Interviewer: The target is a DUF4352 domain-containing protein: MAKVQAAILSDVAYIRDGLVYLLAGGINRVTTELPGTLNVALTVMVELEAIEFGQTHQITVKIVHADSATRVGEASGQFHSGDTSKLGPGEPMLLPLVVPLKGINLPMYGPYDIHVSVNGEPQQLLTFRALAPRR

The starting minibinder is: LLEKARAYVEDFLPGGEILEEEIEEYFDEGEDATVIIFYIRYRKKEGGEEEEYNAIFIYIFDKDGNLIFPFELAIRDLN

Backbone model:
Amino acid sequence: MAKVQAAILSDVAYIRDGLVYLLAGGINRVTTELPGTLNVALTVMVELEAIEFGQTHQITVKIVHADSATRVGEASGQFHSGDTSKLGPGEPMLLPLVVPLKGINLPMYGPYDIHVSVNGEPQQLLTFRALAPRR
Amino acid sequence: LLEKARAYVEDFLPGGEILEEEIEEYFDEGEDATVIIFYIRYRKKEGGEEEEYNAIFIYIFDKDGNLIFPFELAIRDLN
């Protein structure tokens, strides 16, 4: 089954030559006035076993304000393994995906949970806090 | 290849109304592949309710024009 090896928040992320390039990785605090807007990149590293090649896979990201249980946003999508011709027999694929978490409003300060699921299975939980700017 | 990629986007968005669209296309010389990215804001009715989404569609084509990677993602604010 498809498995998330790692997930990380950053300011910017993009894929080139099957590799992730990111700036300011490891975000767990977002400083903003309210109402705020989330503007980060979520990178998800998915491992696919050979029997999963050629299948369409689903990814779901749900963002919840932890203290109020308010759902503030979600992303859902699908992906497919890429070119597998360069892999050895039985070799798993490590597939990076970048989920741009933009345009999601942050209505409150405090902790938020990001739940990442693949094919309906929970895989990762990330957290961040929304904080007021210091004066 | 742009028209082929657009057909994939339309298959994903049956009945959706495109409100904004930006397209990025470039050739990755290291992989000998063409990358086409759509950034789309769209509106769609599901069960009588209209929903708005921000979406990204990434399609990578090899040198022969075969699709080797599709990634299609829709994002919405629930606030």

Designer: Every structure and effect described here is computed, not measured.

Interviewer: Judge the binder's E72D variant: does predicted binding drop?

Designer: Yes, sharply. E72 pairs backbones with target Q78, adding a side-chain hydrogen bond and packing. The variant has no reliable pose; aspartate may be too short for that role.

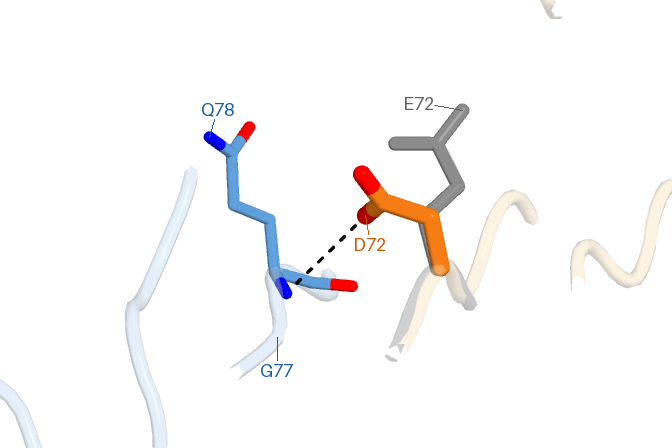
E72D beside target G77 and Q78, with the old side chain gray, the new orange and target residues blue. Throughout, dashed lines are the polar contacts of just the one model drawn; the text counts only contacts that most of the models share.

Interviewer: Does F69R/F71I favour or disfavour binding?

Designer: It disfavours predicted binding. Both phenylalanines rest against target L97, and F69 also against target L95. R69 keeps only L95, while I71 merely grazes the target. Reduced hydrophobic packing is a plausible cause, though neither mutation is isolated.

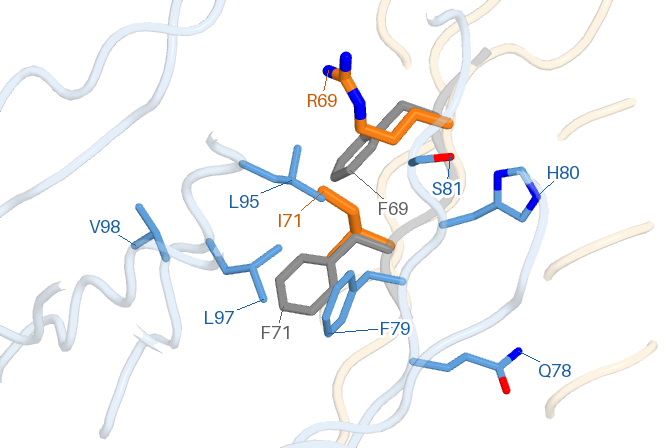
F69R/F71I near target Q78, F79, L95 and L97.

Interviewer: What is the expected consequence of E72H?

Designer: Decline. Histidine keeps the backbone bond to target Q78 but loses glutamate's additional hydrogen bond and packing. Binder F12 also stops leaning on that glutamine.

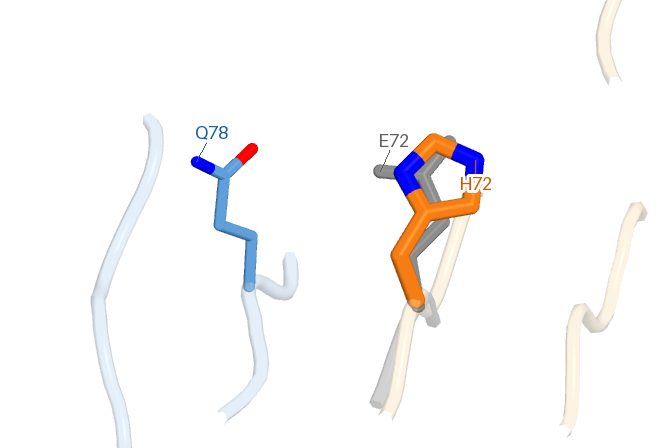
E72H beside target Q78.

Interviewer: Does modelled binding fall with F12Q/I75H?

Designer: Yes, steeply. In the parent sequence, F12 meets target Q78, and I75 meets target A75, P100 and I104. The variant cannot be placed confidently, perhaps because both contacts become more polar.

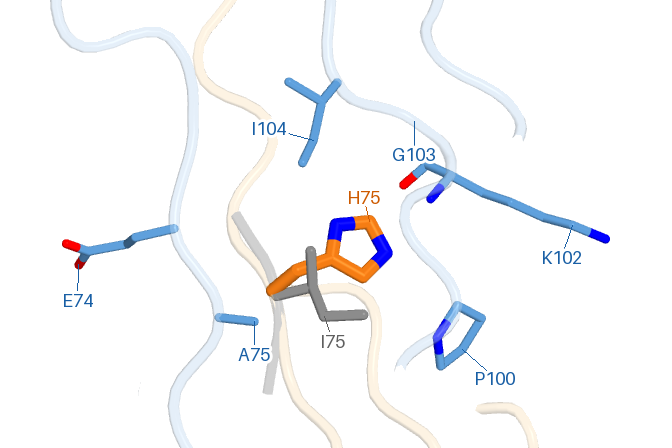
I75H overlaid on the earlier pose, near target A75, P100 and I104.

Interviewer: Does E31L/D77N help or hinder?

Designer: It helps predicted binding, and becomes the parent sequence. Loop residue L31 lies against target D17 as glutamate did, but without the like charge. N77 still contacts target I104 and N105 and adds a hydrogen bond to the target's G103 backbone, while binder N79 gains one to N105. Less repulsion or the extra bonds could explain the gain.

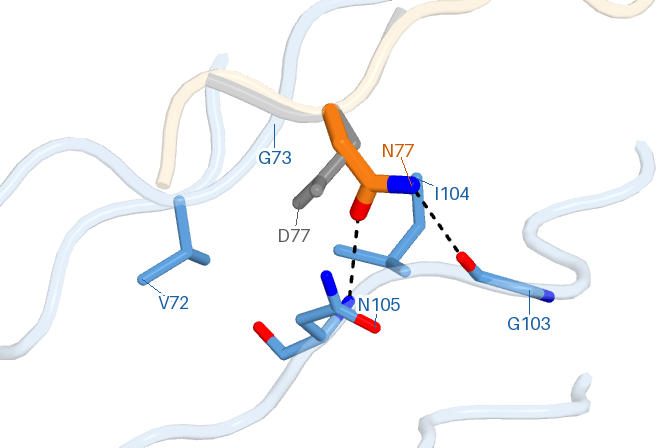
D77N near target G103, I104 and N105.

Interviewer: Give a verdict on the predicted effect of D28E/I68V.

Designer: None. E28 adds contact with target R16, but keeps both the hydrogen bond and the like-charge approach to target D17. Binder position 68 only brushes target S81, G82 and D83 either way. The parent sequence stays.

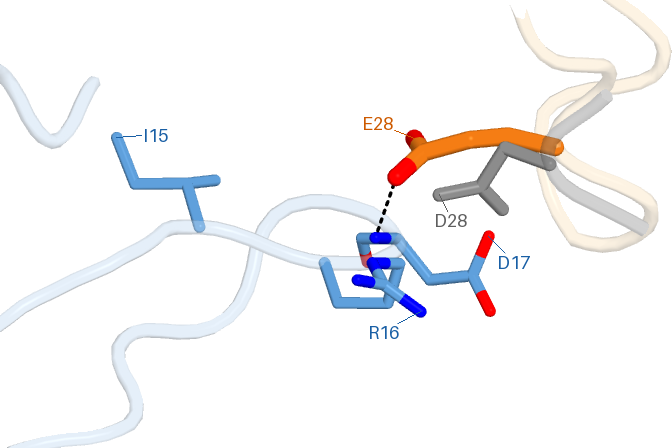
D28E beside target I15, R16 and D17.

Interviewer: Judge L73E: is binding expected to drop?

Designer: Yes, greatly. L73, on the binder's fourth strand, sits against target A75, S76 and V99. Glutamate leaves no dependable pose, probably because burying a charge in this largely nonpolar patch is costly.

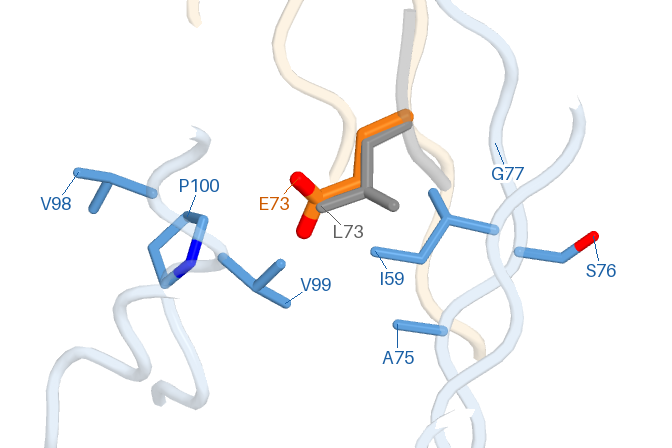
L73E overlaid on the earlier pose, near target A75, S76 and V99.

Interviewer: Is I68R/I75K favourable or unfavourable?

Designer: Strongly unfavourable in the prediction, with no convincing placement. I68 hardly engages the target, whereas I75 lies against target A75 and P100. That makes lysine on a nonpolar surface the likelier cause, but arginine may contribute.

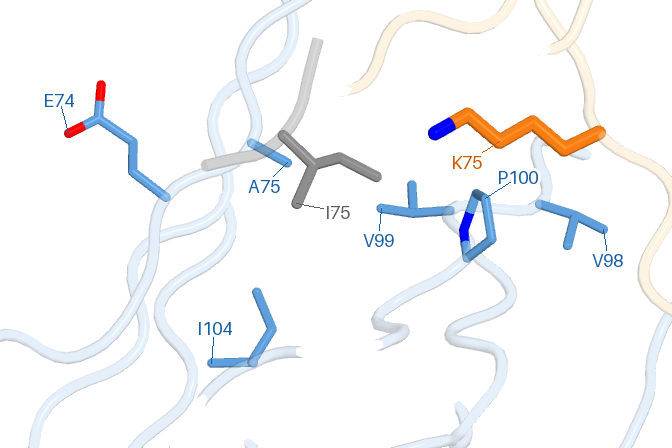
I75K overlaid on the earlier pose, near target A75 and P100.

Interviewer: Sum up the computed effect of L73S.

Designer: Decline, a large one. Serine only skims target S76, G77 and V99, giving up leucine's packing, and binder I75 shifts from target P100 to L101 and I104. Together with L73E, this suggests the position needs hydrophobic bulk.

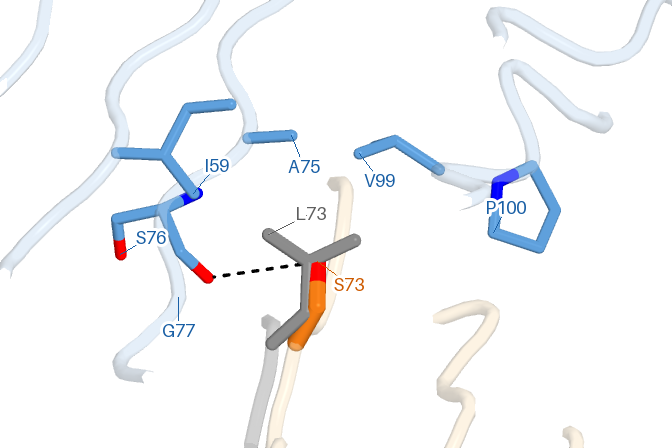
L73S near target A75, S76, G77 and V99.

Interviewer: Does predicted binding weaken with E72R?

Designer: Yes, it weakens. Arginine keeps both hydrogen bonds to target Q78, but neither it nor binder F12 nestles against that residue any longer. Since aspartate and histidine also fare worse, glutamate's combination of length and charge may matter.

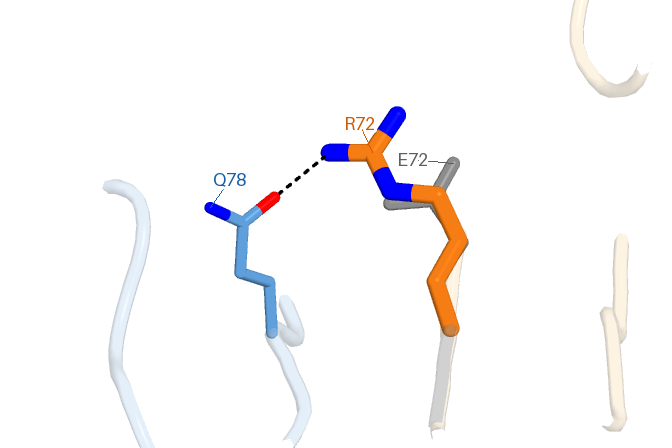
E72R beside target Q78.

Interviewer: Comment on whether G30S/F71M favours or disfavours binding.

Designer: It heavily disfavours modelled binding, and the pose becomes uncertain. G30 lightly touches target D17 and K86, while F71 rests on target L97. Losing the aromatic ring could be responsible, as could losing glycine's flexibility in the loop.

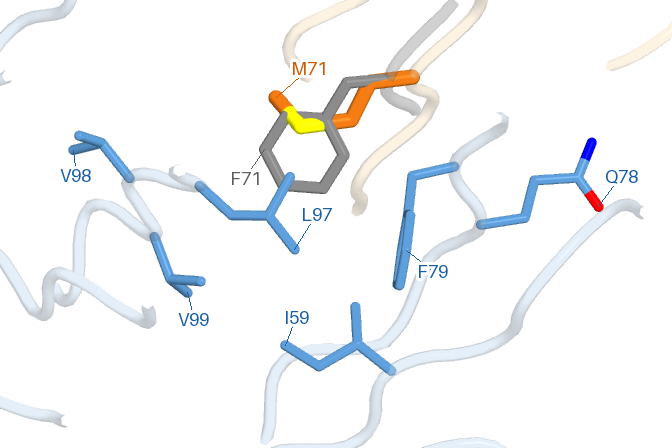
F71M overlaid on the earlier pose, near target F79 and L97.

Interviewer: A verdict on the expected effect of Y26W/A74S?

Designer: None. Tryptophan leans on target R16 as tyrosine does. S74 retains alanine's bond with target S76, which runs between backbones and so probably depends little on the side chain. Neither mutation is kept.

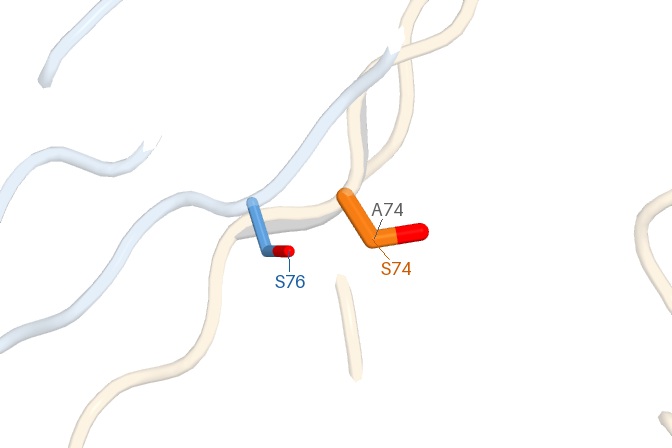
A74S beside target S76.

Interviewer: Judge F71W: does computed binding drop?

Designer: Yes, it drops. Tryptophan extends phenylalanine's contact with target L97 to I59, G77, Q78 and F79, and hydrogen-bonds to the target's V98 backbone. Binder E72 loses its packing against target Q78, but the contacts do not clearly explain the decline.

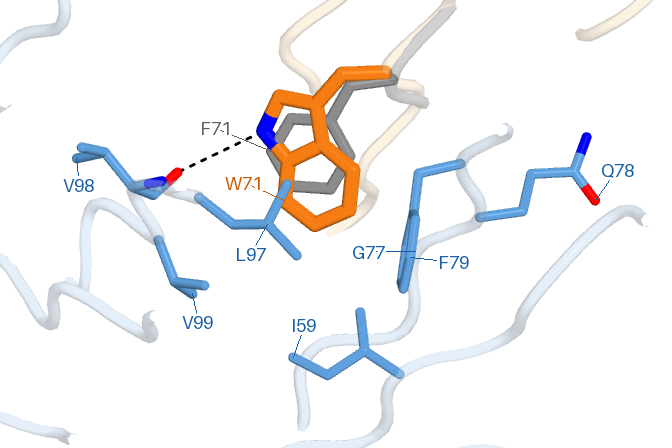
F71W among target I59, F79, L97 and V98.

Interviewer: Does G30E/I75F work for or against binding?

Designer: Strongly against predicted binding, leaving no trustworthy pose. Glutamate would put a negative charge near target D17, and phenylalanine may be too bulky where isoleucine meets target A75 and P100. This step cannot separate the two.

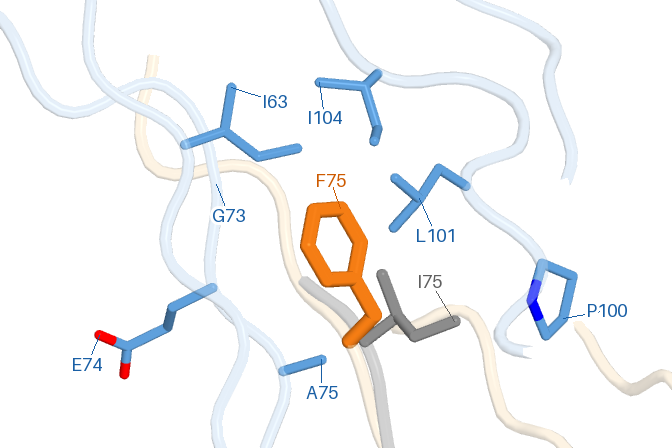
I75F overlaid on the earlier pose, near target A75, P100 and I104.

Interviewer: Briefly, what is the modelled consequence of L31K/L78D?

Designer: A steep decline. L31 touches target D17, while L78 lies along target R71 through E74 and pairs backbones with target V72. The variant finds no settled position. Aspartate may lose that packing and repel target E74, though lysine's share is unknown.

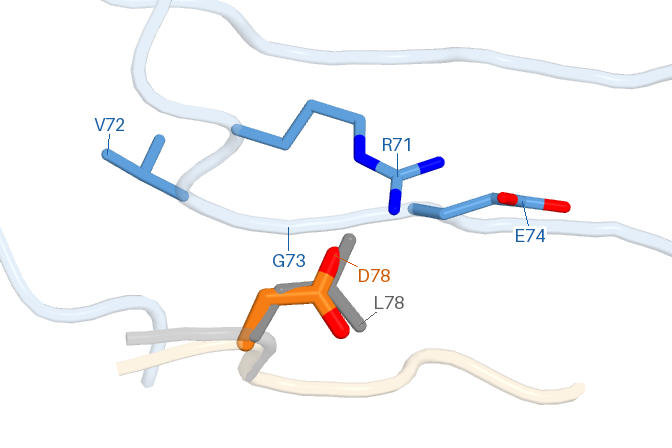
L78D overlaid on the earlier pose, near target R71, V72, G73 and E74.

Interviewer: Is binding predicted to fall with P70L?

Designer: No, it climbs substantially, giving a new parent sequence. Leucine keeps proline's packing and backbone bond with target H80 and also reaches target Q78, where binder F12 and E72 stop packing. Binder I68 gains a backbone bond with target G82. Proline restricts the backbone and lacks an amide hydrogen, so replacing it plausibly lets the strands pair further.

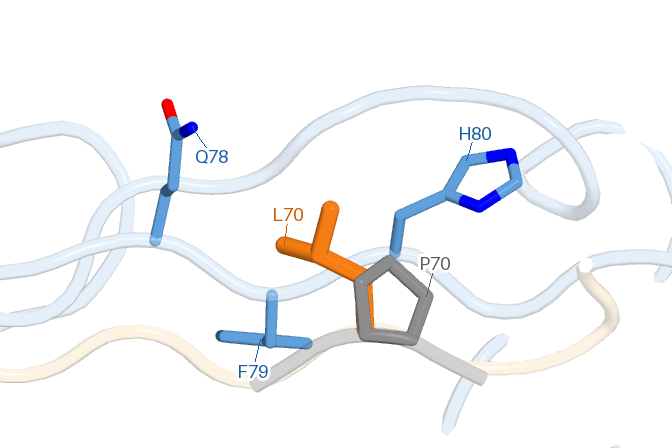
P70L beside target Q78, F79 and H80.

Interviewer: Does K4R/I75V favour or disfavour binding?

Designer: It does neither in the prediction, so the parent sequence stands. Position 4, on the binder's helix, has no lasting target contact either way. V75 keeps target A75 and trades P100 for I104, suggesting that a smaller branched hydrophobic side chain also fits.

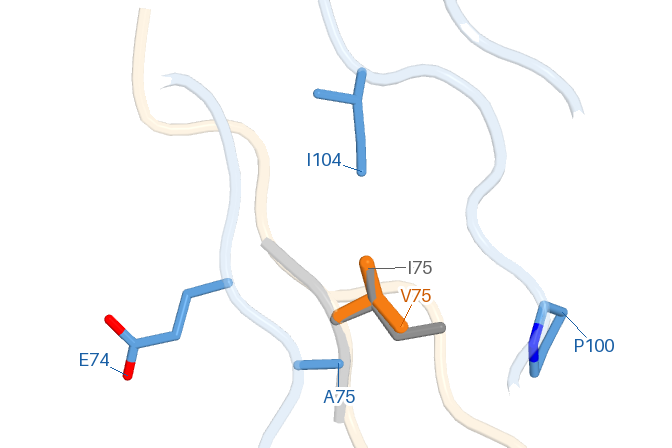
I75V near target A75, P100 and I104.

Interviewer: Which design is best overall?

Designer: The one carrying E31L/P70L/D77N, with a confident modelled interface and far better predicted binding than the start: LLEKARAYVEDFLPGGEILEEEIEEYFDEGLDATVIIFYIRYRKKEGGEEEEYNAIFIYIFDKDGNLIFLFELAIRNLN

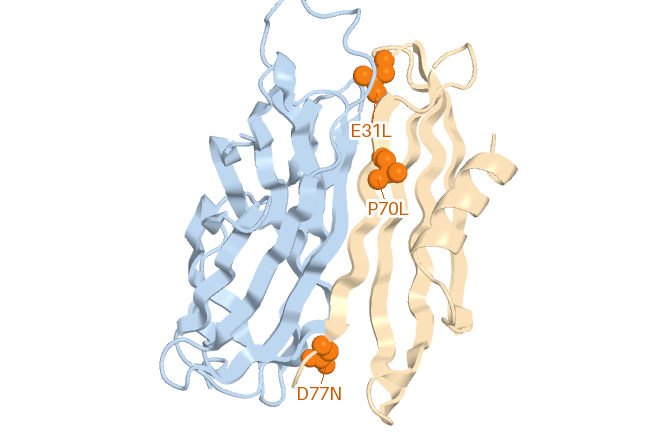
The final complex, with the target pale blue, the binder pale orange and side chains differing from the start as orange spheres.

Interviewer: What does this target want from a binder?

Designer: The predictions favour an extended strand, binder residues 68 to 78, whose even-numbered positions pair backbones with the target from G82 back to V72. Along it, they prefer leucine over proline at 70, and glutamate at 72 over aspartate, histidine or arginine. They favour phenylalanine at 71 against target L97, where tryptophan does worse despite touching more, and leucine at 73 against target V99, where charged or small polar replacements are best avoided.

Paired mutations give less certain guidance. They point to phenylalanine at binder position 69, isoleucine or valine at 75, asparagine at 77 and leucine at 78, with leucine rather than glutamate at 31 beside target D17. Overall, the predictions favour keeping the strand's hydrophobic contacts free of charge and extra bulk, and its backbone free to pair.